User: The target is a HAD hydrolase, family IA, variant 3, from Oribacterium. Its surface mixes nonpolar groups, which favor burial, with charged groups, which are costly to pull out of water. How can a nanobody satisfy both at one site?

Target sequence: MIKGVIFDIDGTLLDSMPLWNHLGERYLQKLGFTEEETEGLSQRISTMPFAEGIHYIKKEYSLDIAEERIREQLQEMIAGAYRDEIALKAGAKEYLQFLKERGIPCILATAGDASLATAALKRLKVWEEFQGLLLCEDFKTSKQEAKIYFFAMERLSLSRPEEVLVCEDVLHAVKSAKQAGFQVCGILDEANREDWEKIQKMADLTAKDFYELVCYS

Starting nanobody: QVQLQESGGGLVQAGGSLRLSCAASGRTSSNIIMAWFRQTPGKEREFVAAIDLSSGVTLYADSVKGRLTISRGNAKNTVSLQMNVLKPDDTAVYYCAAKDASDVRADIYWGQGTQVTVSS

Predicted starting complex, target first:
Amino acid sequence: MIKGVIFDIDGTLLDSMPLWNHLGERYLQKLGFTEEETEGLSQRISTMPFAEGIHYIKKEYSLDIAEERIREQLQEMIAGAYRDEIALKAGAKEYLQFLKERGIPCILATAGDASLATAALKRLKVWEEFQGLLLCEDFKTSKQEAKIYFFAMERLSLSRPEEVLVCEDVLHAVKSAKQAGFQVCGILDEANREDWEKIQKMADLTAKDFYELVCYS
Amino acid sequence: QVQLQESGGGLVQAGGSLRLSCAASGRTSSNIIMAWFRQTPGKEREFVAAIDLSSGVTLYADSVKGRLTISRGNAKNTVSLQMNVLKPDDTAVYYCAAKDASDVRADIYWGQGTQVTVSS
Repeated sequence: MIKGVIFDIDGTLLDSMPLWNHLGERYLQKLGFTEEETEGLSQRISTMPFAEGIHYIKKEYSLDIAEERIREQLQEMIAGAYRDEIALKAGAKEYLQFLKERGIPCILATAGDASLATAALKRLKVWEEFQGLLLCEDFKTSKQEAKIYFFAMERLSLSRPEEVLVCEDVLHAVKSAKQAGFQVCGILDEANREDWEKIQKMADLTAKDFYELVCYS
Repeated sequence: QVQLQESGGGLVQAGGSLRLSCAASGRTSSNIIMAWFRQTPGKEREFVAAIDLSSGVTLYADSVKGRLTISRGNAKNTVSLQMNVLKPDDTAVYYCAAKDASDVRADIYWGQGTQVTVSS
């Protein structure tokens, strides 16, 4: 008895996590470094703040490029990928159409960059399927708590969490949505592989792609 | 409470056609989704197509679009899968599935499967 769906964007609807997880390697390879020369880079910088990662890359690869310029080039590369390259997860467009034909409204909730997500979703011709996009920053919240999902439910003109499905790919978001009484679907992403068993135990259902979401419960 | 019976599998040459059927019996809801999955030995079960029997809305895996068509059968709670321009890669056991669409936590009922073999 689902009457509305709240979608996370990156790692859930968009296959964007490969970009983020391999951003440094991709940047360096664009500069002419080989796959061999960049091997293991993402593991080495994965725990670093963004600025520290830039400093590490500049030093390790002896780049004659100012750190602020490296930041700008990375930001441009990210924006270009959202604008031109990043695809929907398998079955996402079809699932959105499936919901529309059944009269089930849906909405977006993200902790990420709204302008990047909007650009991608418009290019992929699914932007109009959503009643809106809620950004955690605008509500001074995070997905460590359920606040964003309650605002999203309200925007769908719904008031009962058990009638709303939340689609997420990260453990802490699955946990907060489930604890708040929402129905939760965990979406498989390569980035959540280490947490996948925990997500499977906590969520009401899980799916490796959106084709499965219709048929598994 | 629900039993699914597949039929129509068999051996066909590449480029040929087959039509699979599945009938659901027992206690069914008015909001039922029926689907086809397929599985080759040693691999995970793969989604093929689904249809919401109440609305007629269909959903297809990218790998089968334009070649396979799911539709309602003539009998209540019956679906068929028309398979055209078959490829050796379509060789698999095809399973019918059914689910109450009104409840995300409802169990999926599975059939026993029917073998489709596509030879070159």

Advisor: Single edits let us examine that, each compared with the parent sequence, meaning the best design so far. All structures and binding effects here are computed rather than measured. Numbering runs sequentially along each chain, without an antibody scheme. The starting nanobody has no reliably predicted position on the target.

User: Does the first round's edit, Ala101Glu in CDR3, make the nanobody a weaker binder?

Advisor: It is predicted to be stronger, in fact, and the edit is kept. The nanobody now takes a defined position, with its Glu101 forming a salt bridge to target Arg102 and resting against target Ser217. Alanine cannot pair with a charge, so the new carboxylate plausibly helps anchor the loop.

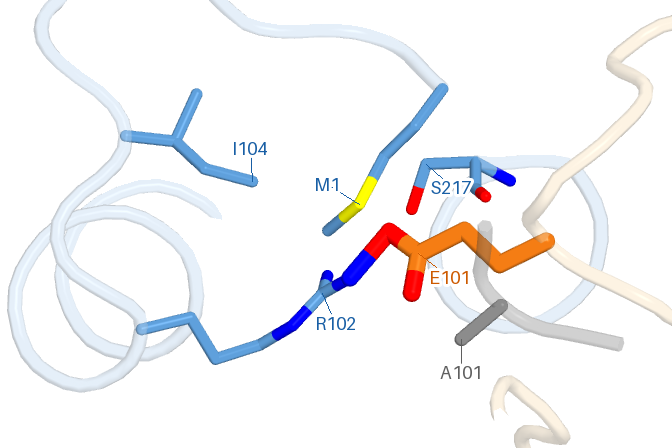
Ala101Glu near target Arg102 and Ser217, with the old side chain gray, the new one orange and target residues blue. Dashes in these pictures mark polar contacts in a single prediction; some don't hold up in repeat predictions, and the text doesn't count them.

User: Is Glu101Arg, at the same binder position, better, worse or the same as the parent sequence?

Advisor: Far worse in the prediction, so glutamate stays. The variant can no longer be placed with confidence. The likely reason is charge reversal, which removes the salt bridge and sets a positive side chain near the target's positive Arg102.

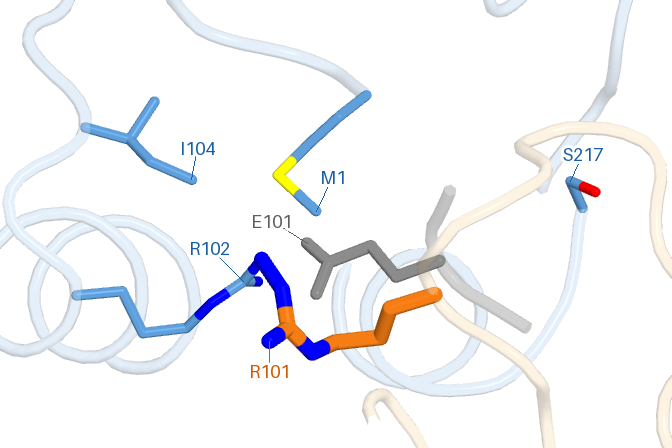
Glu101Arg near target Arg102 and Ser217.

User: How does Arg105Asn in CDR3 alter recognition of the target?

Advisor: Predicted recognition worsens greatly, and the edit is dropped. Binder Arg105 lies against target Asp204 and forms a salt bridge with it, despite the like charge of target Lys178 nearby. With asparagine, no dependable complex emerges. A short, neutral amide probably cannot replace arginine's reach and charge.

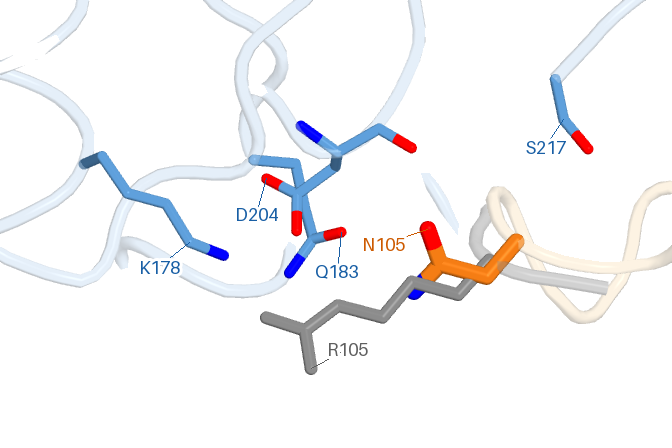
Arg105Asn near target Lys178 and Asp204.

User: Does Ile108Thr, also in CDR3, weaken binding?

Advisor: No, predicted binding is far stronger, and the edit joins Ala101Glu in the parent sequence. Isoleucine leans on target Tyr216, whereas threonine hydrogen-bonds to the backbone of target Cys215 and Tyr216. Threonine keeps a branched shape while adding a hydroxyl, which seems to suit the backbone groups available near the target's C-terminus.

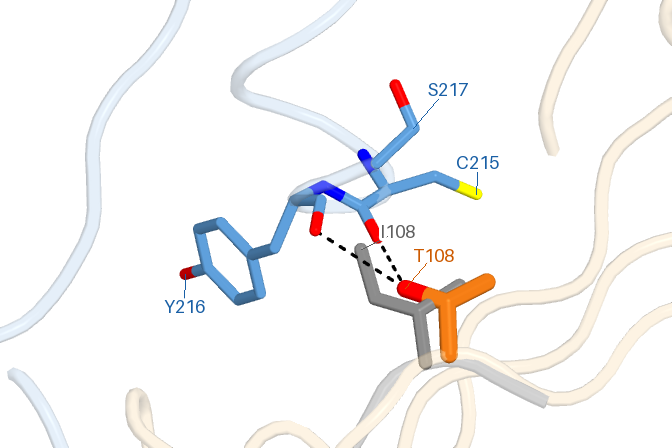
Ile108Thr near target Cys215, Tyr216 and Ser217.

User: Is Val104Asn in CDR3 better, worse or the same?

Advisor: Much worse, as modelled, so valine remains. Valine nestles against target Ile2, Gln183 and Leu205. Asparagine instead hydrogen-bonds to the backbone of target Met1, and binder Arg105 loses its close fit against target Asp204. The new bond apparently fails to repay the loss of a largely nonpolar contact and the disturbance next door.

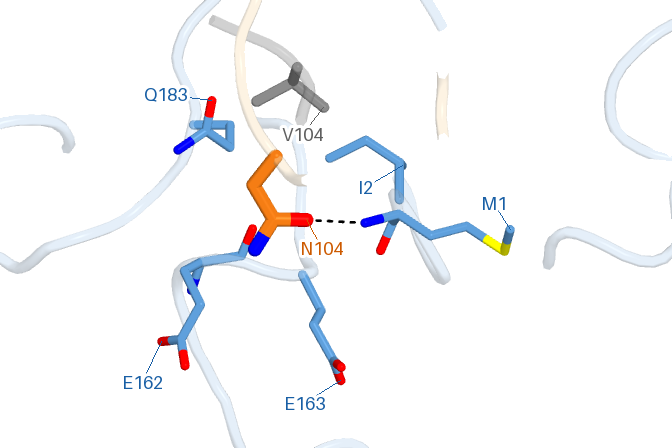
Val104Asn near target Met1, Ile2 and Gln183, with the old binder laid onto the new pose.

User: What does Ser102Pro in the binder's CDR3 do to recognition?

Advisor: Computed recognition worsens sharply, and serine is retained. Serine only grazes target Met1. Proline sits more fully against it, but the nanobody shifts on the target. Proline restricts the backbone and lacks serine's hydroxyl, and either difference could reshape a loop that holds important contacts on both sides.

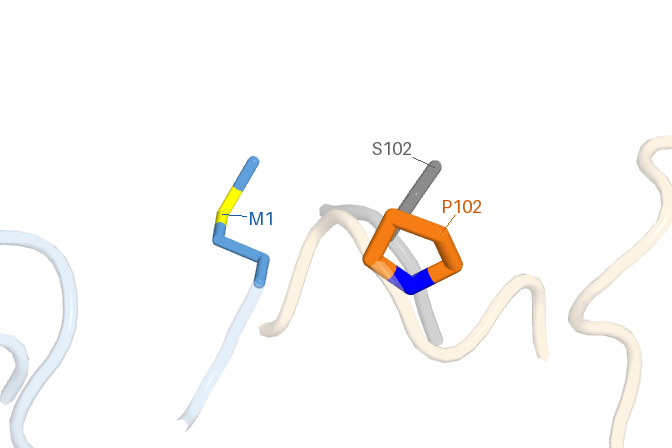
Ser102Pro near target Met1.

User: Does Lys99Arg in CDR3 give a weaker binder?

Advisor: Yes, it is predicted to be weaker, so lysine stays. Both side chains are positive and both lie against target Cys215, so the contacts do not explain the difference. Arginine's broad, flat end may fit less comfortably than lysine's slimmer chain.

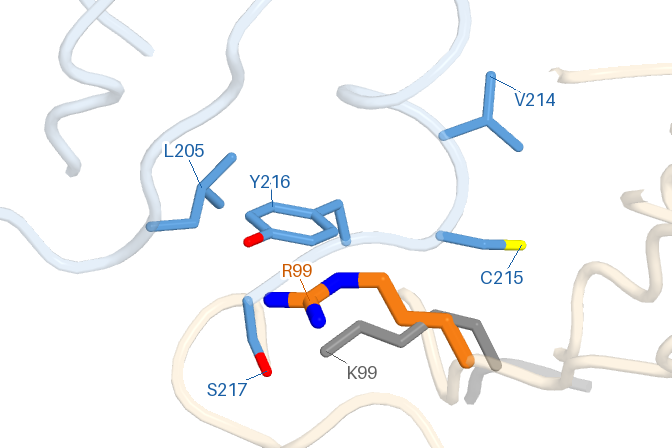
Lys99Arg near target Val214, Cys215 and Tyr216.

User: How does Ile33Trp in CDR1 compare with the parent sequence?

Advisor: It is predicted to be far worse and is set aside. Binder Ile33 meets the ring of target Phe98, while the tryptophan variant has no trustworthy placement. Both residues are hydrophobic, which suggests a problem of size or shape: a rigid indole may not fit the space that isoleucine occupies.

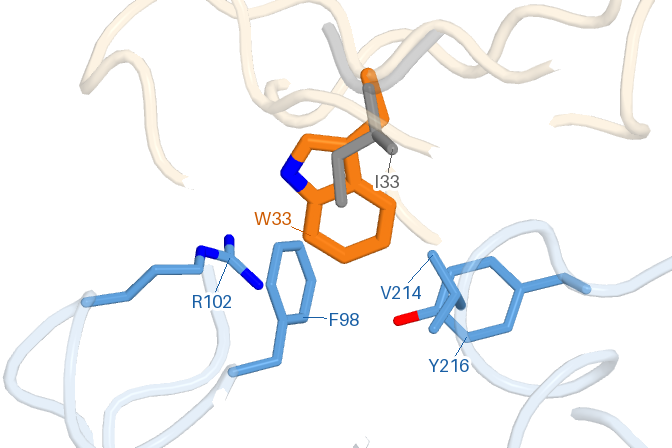
Ile33Trp laid onto the earlier design's pose, near target Phe98 and Arg102.

User: How does the binder edit Ser102Arg change recognition?

Advisor: Recognition worsens in the prediction, and the parent sequence stands. Where serine only brushes target Met1, arginine lies against it, and their backbones share a hydrogen bond. These added contacts do not account for the decline. As with proline, closer contact with target Met1 brings no net benefit.

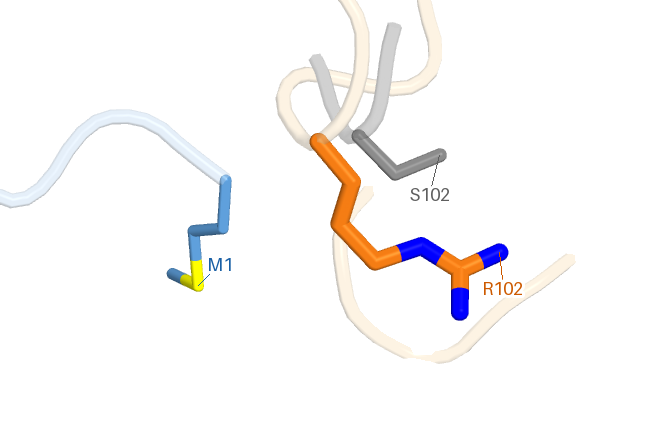
Ser102Arg near target Met1.

User: Is binding weaker with Ser55His in CDR2?

Advisor: Yes, modelled binding is weaker, and the edit is not kept. Serine makes glancing contact with target Arg102, but histidine finds no steady partner. Elsewhere, a backbone hydrogen bond appears between binder Arg45 and target Lys208. Such a small local loss leaves the cause unclear, though the larger ring may be awkward in this loop.

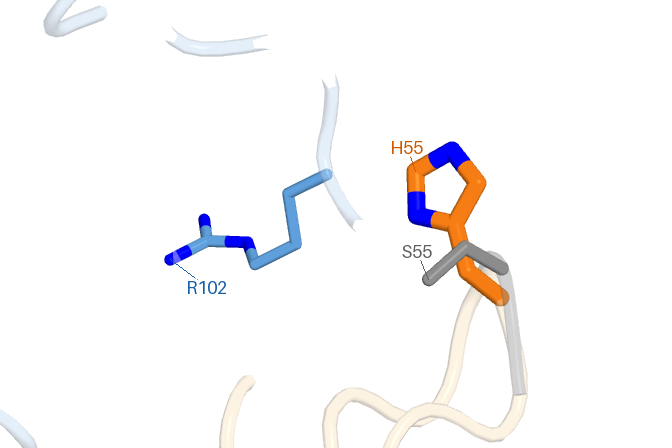
Ser55His near target Arg102.

User: Is Leu59Asp in CDR2 better, worse or the same?

Advisor: Far worse by prediction, so it is discarded. Leucine covers a patch formed by target Glu94, Phe98, Tyr211 and Val214, and with aspartate the arrangement of the complex becomes uncertain. A carboxylate would be costly to bury on this mostly nonpolar surface, and target Glu94 could repel it as well.

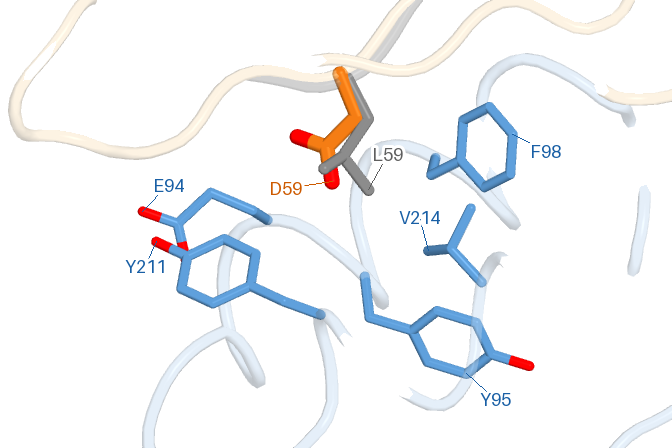
Leu59Asp laid onto the earlier design's pose, near target Glu94, Phe98, Tyr211 and Val214.

User: What happens to recognition with Lys99Ile in CDR3?

Advisor: It is expected to worsen greatly, and lysine again remains. Lysine rests against target Cys215, whereas the isoleucine variant cannot be positioned reliably. Taken with the arginine round, this suggests that neither positive charge nor nonpolar bulk is enough alone, and that lysine's long, unbranched shape matters.

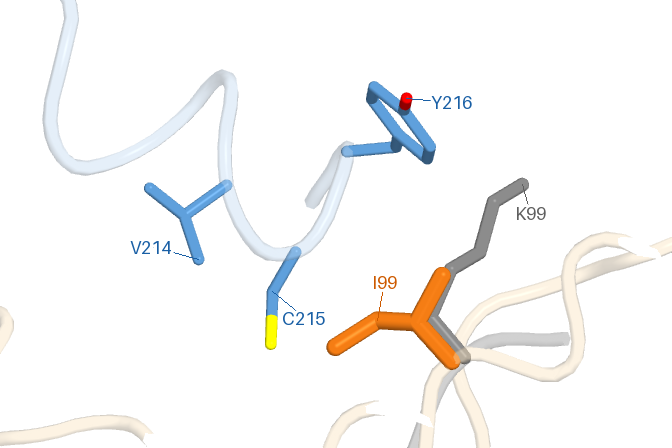
Lys99Ile laid onto the earlier design's pose, near target Val214, Cys215 and Tyr216.

User: Does Leu59Ile in CDR2 make the binder weaker?

Advisor: No, it is computed to be stronger, and the edit enters the parent sequence alongside Ala101Glu and Ile108Thr. Isoleucine keeps leucine's contacts with target Glu94, Phe98 and Val214 but gives up target Tyr211. The contacts alone do not explain the gain. Branching nearer the backbone may seat the same nonpolar volume more comfortably.

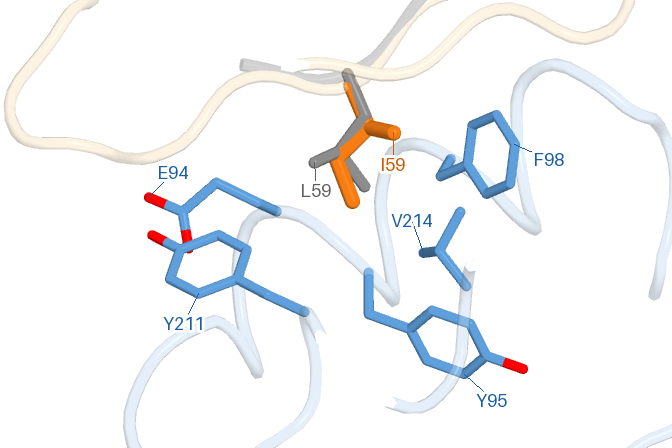
Leu59Ile near target Glu94, Phe98, Tyr211 and Val214.

User: Is Ile59Gly better, worse or the same as that parent sequence?

Advisor: Much worse in the prediction, so isoleucine stays. Glycine has no side chain to cover target Glu94, Phe98 and Val214, and the nanobody loses its defined position. Together with the aspartate result, this points to a need for nonpolar bulk here, although extra backbone flexibility could also contribute.

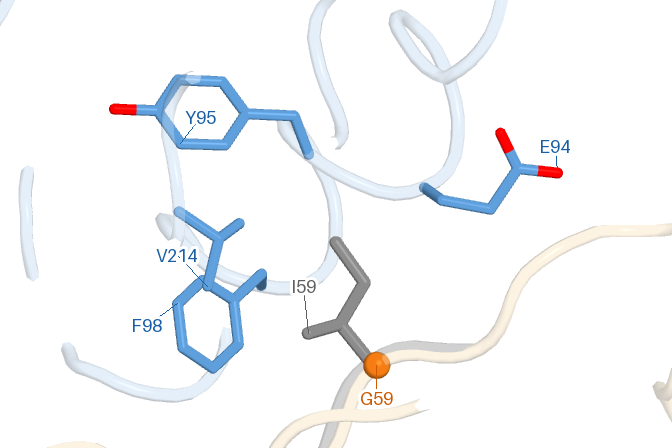
Ile59Gly laid onto the earlier design's pose, near target Glu94, Phe98 and Val214.

User: How does Ser102Gly in the binder's CDR3 affect recognition?

Advisor: Modelled recognition falls steeply, and the edit is dropped. Serine and glycine both just skim target Met1, so the contacts offer no explanation. Since proline, arginine and glycine all fare worse, serine may be supporting the loop's own shape.

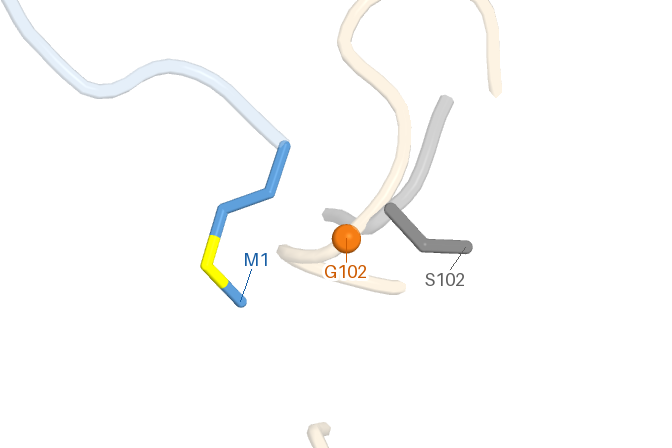
Ser102Gly near target Met1.

User: Does Ile33Phe in CDR1 weaken binding?

Advisor: Yes, predicted binding is far weaker, and isoleucine is retained. Isoleucine fits against target Phe98, but phenylalanine yields no convincing complex, even though aromatic rings often pair well. This matches the tryptophan round and suggests that the space suits a compact aliphatic side chain.

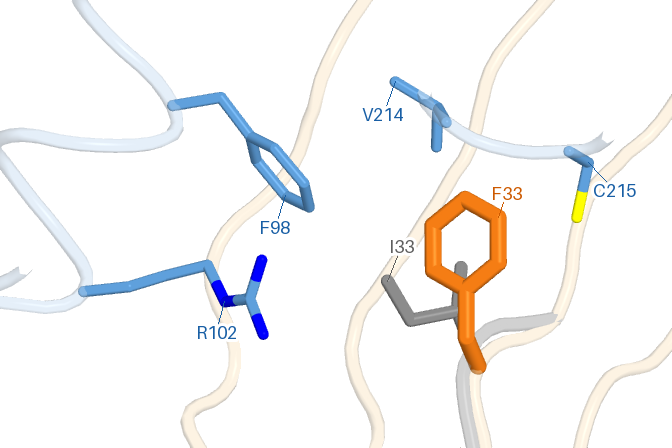
Ile33Phe laid onto the earlier design's pose, near target Phe98 and Arg102.

User: With Thr108 and Ile59 now in the binder, is Arg105Asn better, worse or the same?

Advisor: Again far worse, as computed, so arginine remains. Asparagine cannot keep the salt bridge to target Asp204, and the nanobody's placement is once more unresolved. The gains elsewhere do not appear to make this charge pair dispensable.

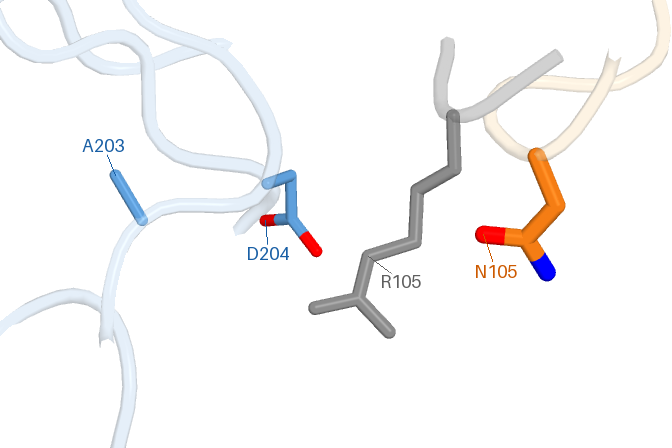
Arg105Asn laid onto the earlier design's pose, near target Ala203 and Asp204.

User: How does Val57His in CDR2 alter recognition?

Advisor: Predicted recognition worsens greatly, and valine stays. Valine tucks against Phe98, Glu101 and Arg102 on a target helix, while the histidine variant has no reliable position. A larger, more polar ring probably fits poorly against the phenyl ring and the hydrocarbon stems of those charged residues.

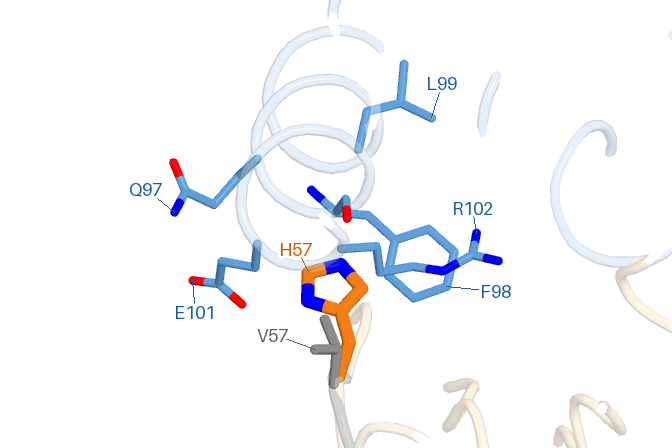
Val57His laid onto the earlier design's pose, near target Phe98, Glu101 and Arg102.

User: Which design comes out best overall?

Advisor: The nanobody carrying Leu59Ile, Ala101Glu and Ile108Thr is predicted to bind far better than the start, with a confidently modelled interface.

Final sequence: QVQLQESGGGLVQAGGSLRLSCAASGRTSSNIIMAWFRQTPGKEREFVAAIDLSSGVTIYADSVKGRLTISRGNAKNTVSLQMNVLKPDDTAVYYCAAKDESDVRADTYWGQGTQVTVSS

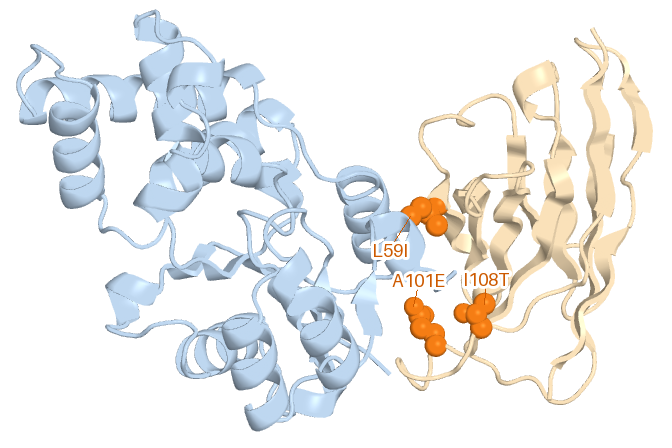
The whole final complex, with the target pale blue, the binder pale orange and the side chains that differ from the start as orange spheres.

User: What does this target want from a binder?

Advisor: The predictions favor compact aliphatic side chains on its nonpolar patches. Binder Ile33, Val57 and Ile59 gather around target Phe98, and binder Val104 covers target Ile2 and Leu205.

They also favor matched polar partners: an acid at binder position 101 for target Arg102, arginine at binder position 105 for target Asp204, and threonine at binder position 108, which in the final model hydrogen-bonds to the backbone of target Tyr216. Binder Lys99, Ser102 and Ser55 outperform their tested replacements, for less certain reasons.

Other modelled contacts are untested by edits. Binder Asp52 and Glu44 form salt bridges with target Arg102 and Lys208, respectively. Binder Ala35 and Phe37 meet target Cys215, binder Phe47, Ala61 and Asp62 meet target Tyr211, and binder Trp110 lies against target Ser217.

On the binder, the predictions argue against rings at 33 or 57, aspartate or glycine at 59, charge reversal at 101, and asparagine at 104 or 105. They also give no reason to pursue target Met1, since every edit that gains contact with it comes out worse.